Scientist: What surface does this antibody Fv cover on its target, the minor tail protein from Smoothievirus? Our target sequence may be just one domain of that protein.

Target: MAHEEPTPEQLRAVYQAVQVWLDNLETVLQTFIAMGLLSQVETIANLHGSLENAIDNAMAGAGE

Starting design: VH: EVQLVQSGAEVKKPGASVKVSCKASGYIFRNYPMHWVRQAPGQGLEWIGYINPKNGDTTYRRKFQGRVTMTADTSTSTVYMELSSLRSEDTAVYYCARPRRRNPRSSRFAYWGQGTLVTVSS VL: DVQVTQSPSSLSASVGDRVTITCRSSQSLLGRYYVYALSWYLHKPGKAPQLLIYEADIRASGVPDRFSGSGSGTDFTLTISSLQPEDFATYYCQQGLDGTFTFGQGTKVEIK

A model of the two together, with the target as the first chain:
């Protein structure tokens, strides 16, 4: 698959978009916890954490 | 609602140790690192280090290496910071702080404890 | 370690004034995703610090729009466009470039 190297501006934009998405998901998880649903959302929260780690690792590889 | 509640004020003599606790609620404790920051009287804020409660991994500022130990008890959702070989310059208000995000390298310290005054006096 | 130095150390101002505080780092704070690892905090005696700005220019949730951040490389600025009574406090910049953190020495904003 051939494509151009991303520009610094594109990498920053992707990083910032990912941070907005993760902030929104964090807000959703905190809302469910505030409703007393902590045990019910634990699996979803762990998957969220795994996704955040995977994205951070992918972004680290792209940011050479 | 995320809350961080710290233990009460401590008075210690030089050479002793102090252990400050920070009890967390309102979130999944093991998923977020806990940082410690202090402020001595008349001084600015000073970052001490963090602990990742999931696995116990710690990172300490070099200045505190060898004198600070951070631990976490997931059964009580509590982080502890122990500072040994106390000196008068360790007199400070000690804060626990949690970043908004799970990444311990994040500098967004959005949630803070109320602070614990530690006084070291002869 | 990366050091950050604020200027001025203190200033006096009146309600309604525009206030500018600068932070200079010993090296570029441009991080691996082309964002700056620079945050600003407000701190009042007896209270916990409050995050105002992160990534140099992004306001934290709930922070009034009179607070803004700017800058690049090694030079950063916090601006309060119209100082309010609750803004008299000490302000700190903070670098977080390599996952360790250093605060500036602080800038105390006092009522004139």
């Amino acid at each position: 698959m051939a494509h151009e190297e991303p520009t610094p501006e594109q990498l920053r934009a992707v990083y910032q978009a990912v941070q907005v998405w993760l902030d929104n998901l964090e807000t959703v998880l905190q809302t469910f916890i505030a409703m007393g649903l902590l045990s019910q959302v634990e699996t979803i929260a762990n998957l969220h954490g795994s996704l955040e780690n995977a994205i951070d690792n992918a972004m680290a590889g792209a940011g050479e | 609602e995320v809350q961080l509640v710290q233990s009460g004020a401590e008075v210690k003599k030089p050479g002793a140790s102090v252990k400050v606790s920070c009890k967390a609620s309102g979130y999944i404790f093991r998923n977020y690192p806990m940082h410690w920051v202090r402020q001595a009287p008349g001084q600015g804020l000073e970052w001490i280090g963090y602990i990742n409660p999931k696995n116990g991994d710690t990172t300490y500022r070099r200045k505190f290496q060898g004198r600070v130990t951070m631990t976490a008890d997931t059964s009580t959702s509590t982080v502890y910071m122990e500072l040994s070989s106390l000196r008068s310059e360790d007199t400070a208000v000690y804060y626990c702080a949690r970043p908004r995000r799970r990444n311990p390298r994040s500098s967004r310290f959005a949630y803070w404890g109320q602070g614990t005054l530690v006084t070291v006096s002869s | 370690d990366v050091q950050v130095t604020q200027s001025p150390s203190s200033l006096s101002a009146s309600v309604g004034d525009r206030v500018t505080i600068t932070c200079r780092s010993s090296q570029s704070l441009l991080g691996r995703y082309y964002v700056y690892a620079l945050s600003w905090y407000l701190h009042k005696p007896g209270k916990a610090p409050q995050l105002l700005i992160y990534e140099a220019d992004i306001r934290a949730s709930g922070v009034p729009d009179r607070f803004s951040g700017s800058g690049s490389g090694t030079d950063f600025t916090l601006t309060i466009s119209s100082l309010q009574p609750e803004d008299f406090a000490t302000y700190y910049c903070q670098q977080g470039l390599d996952g360790t953190f250093t605060f500036g020495q602080g800038t105390k904003v006092e009522i004139k």

Colleague: It covers a helical surface, with the heavy chain over a largely acidic region and the light chain over a more hydrophobic patch. All structures and binding outcomes here are computed rather than measured. H: and L: mark the antibody's heavy and light chains, target residues have no prefix, and numbering is sequential along each chain. Each variant is compared with the template, the best design so far.

Scientist: What comes of changing L:arginine 32 to lysine and L:aspartate 57 to serine?

Colleague: The variant ranks about the same, so the template stays. In CDR-L1, L:Arg32 rests against Ala60, which lysine only grazes. In CDR-L2, serine loses the faint contact L:Asp57 has with Arg12. Both contacts appear peripheral.

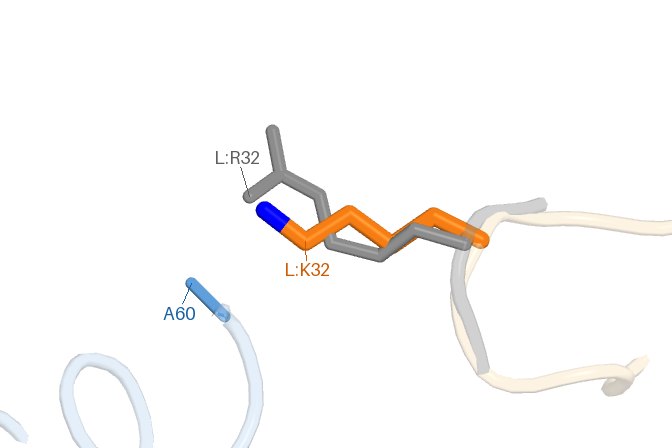
L:arginine 32 to lysine near target Ala60, with the old side chain in gray, the new one in orange and the target in blue. These views use one predicted model apiece and draw its polar contacts as dashes; the text goes by what most predictions agree on, which may be fewer bonds.

Scientist: And L:tyrosine 34 to aspartate with L:glutamate 55 to arginine?

Colleague: That pair ranks worse and is dropped. L:Tyr34 in CDR-L1 lies against Pro8 and Leu11, while L:Glu55 in CDR-L2 hydrogen-bonds to Tyr15. The variant cannot be placed reliably, so its contacts are unknown. A charge beside nonpolar residues could be costly, as could the charge reversal at L:55, but the effects cannot be separated.

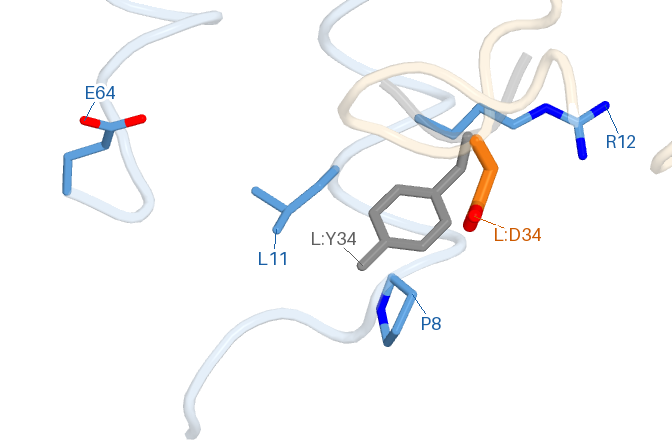
L:tyrosine 34 to aspartate, with target Pro8, Leu11, Arg12 and Glu64.

Scientist: What about L:tyrosine 34 to methionine with L:glutamate 55 to leucine?

Colleague: Predicted binding is essentially unchanged, and neither is kept. Methionine still meets Pro8, and its backbone hydrogen-bonds to Arg12. Leucine replaces the hydrogen bond to Tyr15 with nonpolar contact. Nearby, L:Tyr36 takes over from L:Val35 against Arg12, and L:Tyr54 bonds to Asp23. The gains and losses seem to balance.

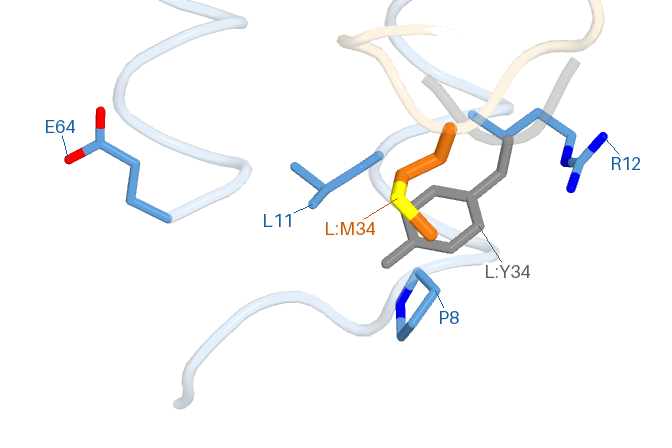
L:tyrosine 34 to methionine, with target Pro8, Leu11, Arg12 and Glu64.

Scientist: How does H:tyrosine 27 to phenylalanine fare?

Colleague: It ranks level with the template, which stays. Either ring at this CDR-H1 position only brushes Gln30 and Ile33, with phenylalanine also skimming Leu38. The tyrosine hydroxyl apparently contributes little.

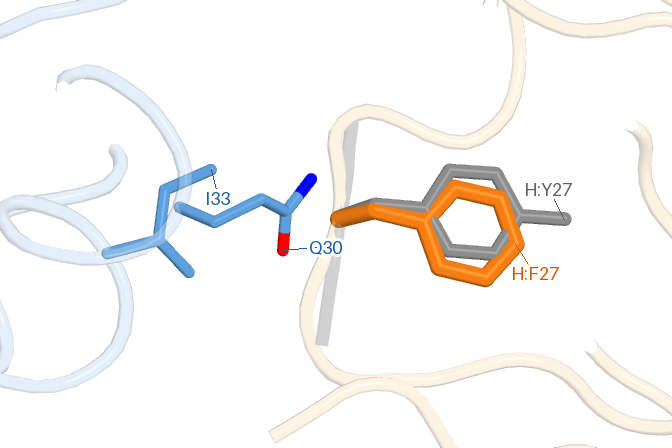
H:tyrosine 27 to phenylalanine, with target Gln30 and Ile33.

Scientist: Suppose the only change is L:glutamate 55 to tyrosine?

Colleague: The variant is expected to bind about as well, and glutamate stays. The ring lies against Tyr15 and Gln19, while the hydrogen bond to Tyr15 and the contact between L:Val35 and Arg12 disappear. Tyr15 seems to accept either a polar partner or a packing partner.

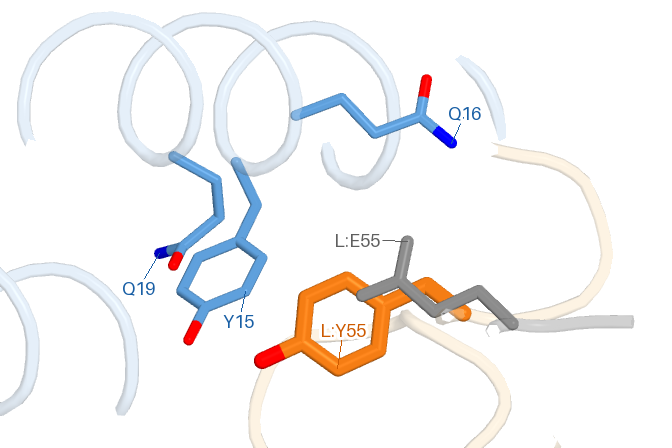
L:glutamate 55 to tyrosine, with target Tyr15, Gln16 and Gln19.

Scientist: In CDR-H3, what happens with H:arginine 100 to leucine and H:arginine 102 to serine?

Colleague: The ranking hardly moves, so the template stands. H:Arg100 forms a salt bridge with Asp23, hydrogen-bonds to its backbone and to Thr27, and leans on Glu26, whereas leucine makes only glancing contacts. H:Arg102 lies along His48 and Gly49, bonding to His48 and the Ala45 backbone. Serine bonds instead to Glu52, Asn53 and the Gly49 backbone. The pose shifts, and H:Arg108 loses its salt bridge with Asp23. The new bonds may compensate, which suggests that this acidic surface does not need every arginine.

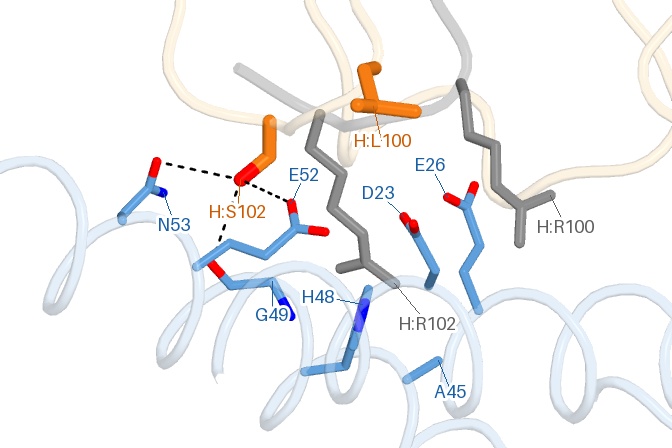
H:arginine 100 to leucine and H:arginine 102 to serine, with target Asp23, Glu26, Ala45, His48, Gly49, Glu52 and Asn53.

Scientist: What does L:tyrosine 34 to glycine do?

Colleague: It ranks about the same and is not adopted. The ring's packing against Pro8 and Leu11 vanishes, leaving faint contact with Pro8 and Arg12. In this template, the side chain appears dispensable.

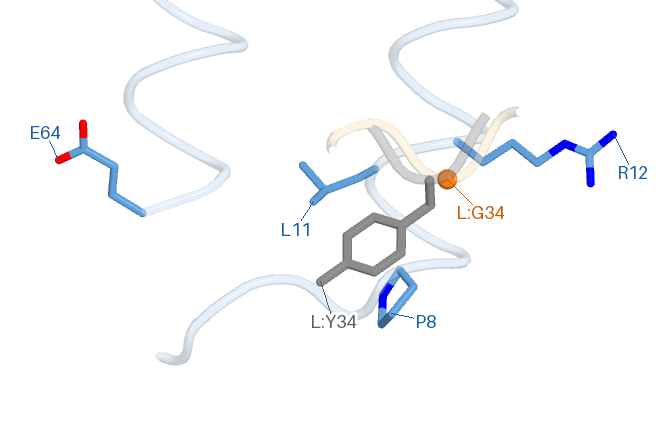
L:tyrosine 34 to glycine, with target Pro8, Leu11, Arg12 and Glu64.

Scientist: And L:arginine 32 to asparagine?

Colleague: Predicted binding is similar, so arginine remains. Asparagine gives up Ala60 and finds no lasting partner, and H:Arg100 comes away from Glu26. As with lysine, reducing the Ala60 contact seems to cost little.

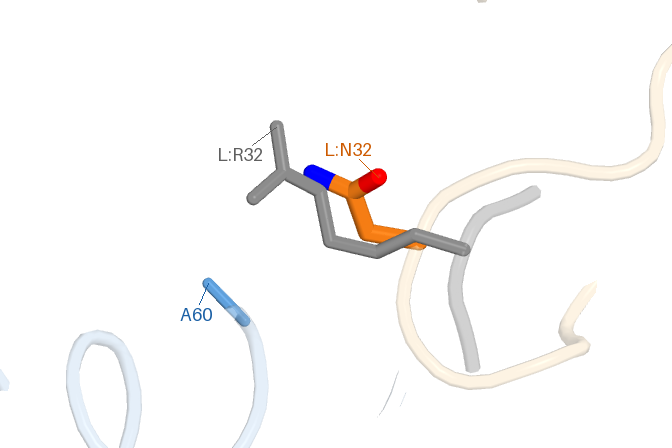
L:arginine 32 to asparagine, with target Ala60.

Scientist: How about H:glycine 26 to alanine together with H:arginine 102 to glutamine?

Colleague: This variant is predicted to bind more tightly and becomes the template. In CDR-H1, glycine skims Gln30 and Ile33, and alanine only Ile33. Glutamine keeps arginine's hydrogen bonds to His48 and the Ala45 backbone, though not its packing against His48 and Gly49. Elsewhere, H:Ile28 settles against Ala45, H:Asn31 bonds to Asn46 and H:Arg101 packs against Glu52, while H:Arg100 loses its bond to the Asp23 backbone. A shorter, neutral side chain may let the loops seat better, but neither change can be credited alone.

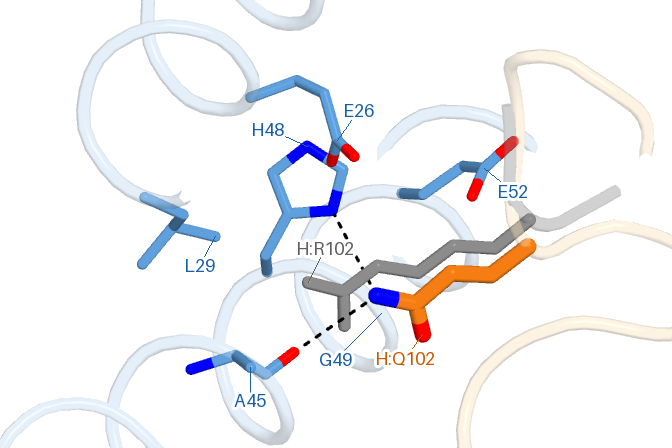
H:arginine 102 to glutamine, with target Glu26, Leu29, Ala45, His48, Gly49 and Glu52.

Scientist: What follows from H:isoleucine 28 to valine?

Colleague: It ranks higher and is carried forward. Isoleucine at this CDR-H1 position rests on Ala45, whereas valine fits against Val41, Glu42 and Ala45. Valine is also branched and nonpolar but is one carbon smaller, which plausibly lets the loop sit closer to the helix. Consistent with that, H:Asn31 now packs against Ala45. H:Gln102 also gains a bond to the Gly49 backbone, and L:Arg32 a salt bridge with Asp56.

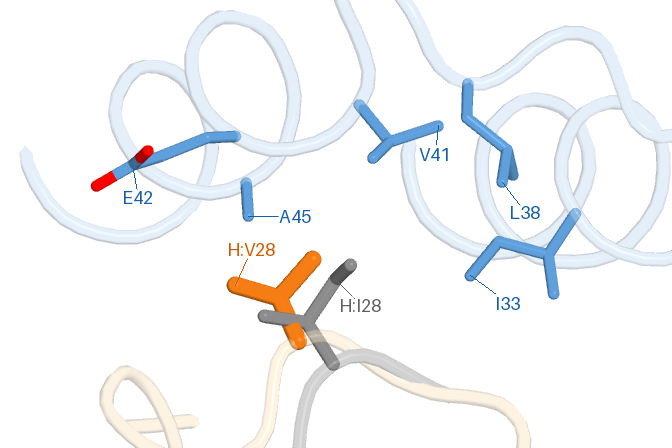
H:isoleucine 28 to valine, with target Ile33, Leu38, Val41, Glu42 and Ala45.

Scientist: In the same loop, what about H:asparagine 31 to leucine?

Colleague: That variant is expected to be a weaker binder, so asparagine stays. H:Asn31 hydrogen-bonds to Asn46 and the Ala45 backbone. Leucine is similar in size and touches both residues, but its side chain cannot form those bonds. H:Gln102 also loses contacts with His48 and Gly49, and L:Arg32 its salt bridge. Gains elsewhere, including a salt bridge from H:Arg108 to Asp23, apparently fall short. This spot seems to favor a polar amide.

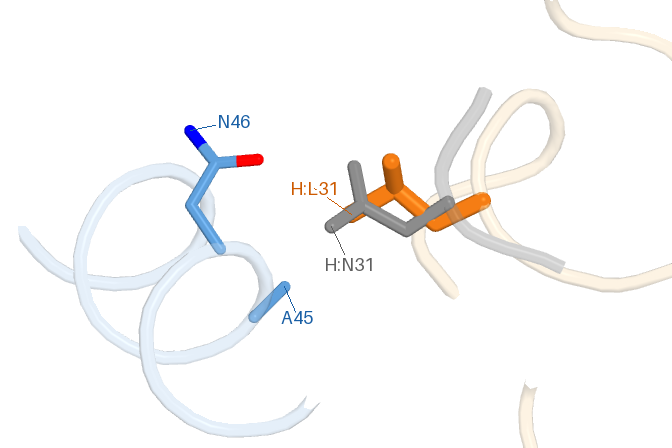
H:asparagine 31 to leucine, with target Ala45 and Asn46.

Scientist: And H:arginine 100 to isoleucine with L:isoleucine 58 to valine?

Colleague: The pair ranks better, and both changes enter the template. H:Ile100 gives up arginine's salt bridge with Asp23 and lies against Glu26. H:Arg108 now pairs with Asp23, H:Tyr32 packs against Glu26, and L:Val35 meets Arg12. The design may thus gain packing while still satisfying the acid. Neither residue at L:58, in CDR-L2, holds a contact with the target, although an indirect contribution remains possible.

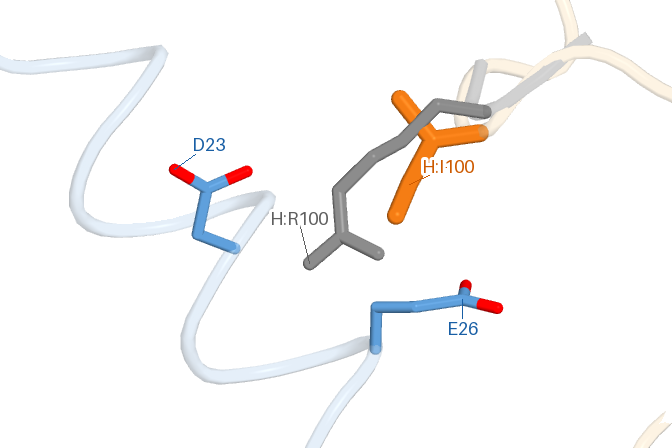
H:arginine 100 to isoleucine, with target Asp23 and Glu26.

Scientist: What is the result of H:valine 28 to glycine plus L:tyrosine 33 to arginine?

Colleague: It ranks far lower and is discarded. Glycine reduces valine's fit against Val41, Glu42 and Ala45 to a slight touch on Val41. H:Asn31 and H:Gln102 also lose their bonds to the backbone of Ala45 and Gly49, respectively. In CDR-L1, L:Tyr33 sits against Tyr15 and Met59 and bonds to Asp56. Arginine keeps Met59, adding a backbone bond there, and reaches Leu11, but loses Tyr15 and Asp56. Disrupted packing at either site could explain the drop.

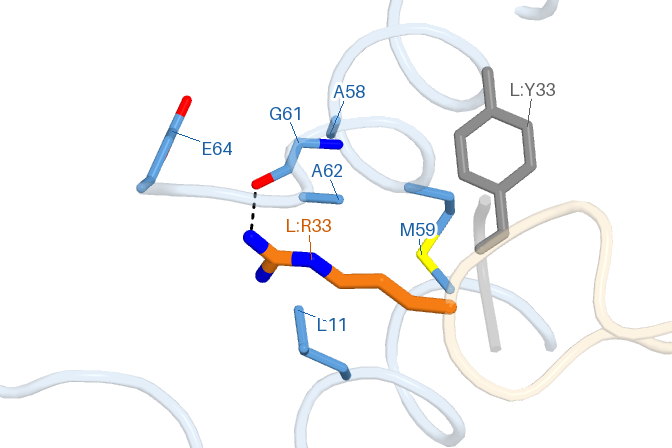
L:tyrosine 33 to arginine, with the old binder laid onto the new pose beside target Leu11, Ala58, Met59, Gly61, Ala62 and Glu64.

Scientist: How does H:valine 28 to serine do with L:tyrosine 34 to arginine?

Colleague: The variant is predicted to bind far more weakly, so the template holds. Small, polar serine only grazes Glu42 and Ala45. L:Arg34 keeps the backbone hydrogen bond to Arg12 but loses tyrosine's packing against Pro8, Leu11 and Arg12, and brings like charges near each other. H:Asn31 again loses its bond to Ala45, while H:Tyr32 loses its packing with Glu26 and H:Tyr111 its bond to Gln30. Valine may help position CDR-H1, though both variants that remove it carry another change.

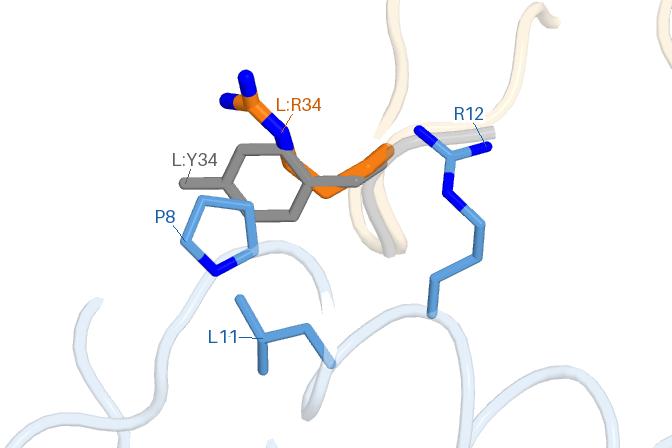
L:tyrosine 34 to arginine, with target Pro8, Leu11 and Arg12.

Scientist: What about H:asparagine 103 to proline with L:tyrosine 34 to glycine?

Colleague: It ranks far worse, and neither change is kept. In CDR-H3, H:Asn103 lies against Glu52, bonds to it through the backbone and also bonds to Asp56. The variant has no dependable pose, so any explanation is tentative. Proline lacks both a backbone NH and a polar side chain, and could distort the loop. Glycine at L:34 is tolerated in the starting design, but here the ring also covers Arg12, so proline cannot take all the blame.

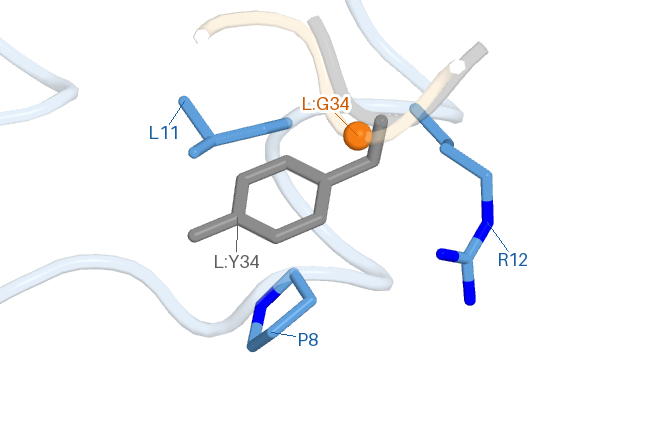
L:tyrosine 34 to glycine, with target Pro8, Leu11 and Arg12.

Scientist: Which design is best overall?

Colleague: The one carrying H:Ala26, H:Val28, H:Ile100, H:Gln102 and L:Val58. It ranks far better than the start, and its predicted interface is moderately confident.

Final design: VH: EVQLVQSGAEVKKPGASVKVSCKASAYVFRNYPMHWVRQAPGQGLEWIGYINPKNGDTTYRRKFQGRVTMTADTSTSTVYMELSSLRSEDTAVYYCARPIRQNPRSSRFAYWGQGTLVTVSS VL: DVQVTQSPSSLSASVGDRVTITCRSSQSLLGRYYVYALSWYLHKPGKAPQLLIYEADVRASGVPDRFSGSGSGTDFTLTISSLQPEDFATYYCQQGLDGTFTFGQGTKVEIK

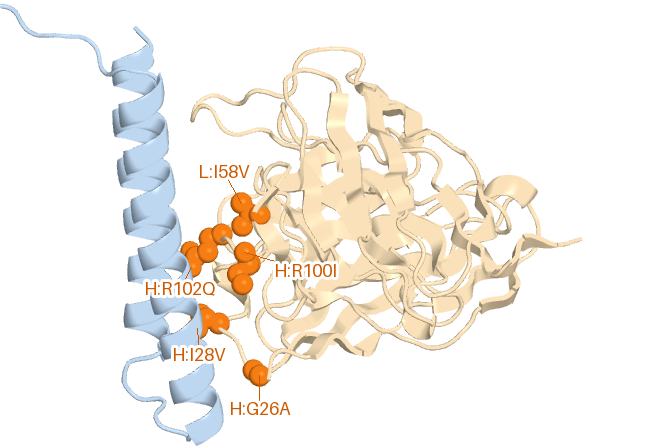
The final complex, with the target in pale blue, the binder in pale orange and side chains that differ from the start as orange spheres.

Scientist: So what does this target want from a binder?

Colleague: Along the helix from Val41 to Asp56, the predictions favor close fit and hydrogen bonding. The clearest evidence is for a compact, branched, nonpolar valine at H:28 and an amide at H:31. The amides H:Gln102 and H:Asn103 continue that bonding, though they are tested only in paired changes.

In the favored model, H:Arg30 pairs with Glu42, H:Arg98 with Glu26, and H:Arg101 and H:Arg108 with Asp23. With those acids satisfied, H:100 can be nonpolar, joining H:Tyr32 against Glu26. On the light chain, L:Tyr33, L:Tyr34 and L:Val35 supply aromatic and nonpolar cover for Pro8, Leu11, Arg12, Tyr15 and Met59. H:27, L:32 and L:55 allow some variety, at least in the starting design.

The predictions disfavor leucine at H:31. With less certainty, because the changes come in pairs, they also argue against glycine or serine at H:28, proline at H:103, arginine at L:33 or L:55, and a charge at L:34.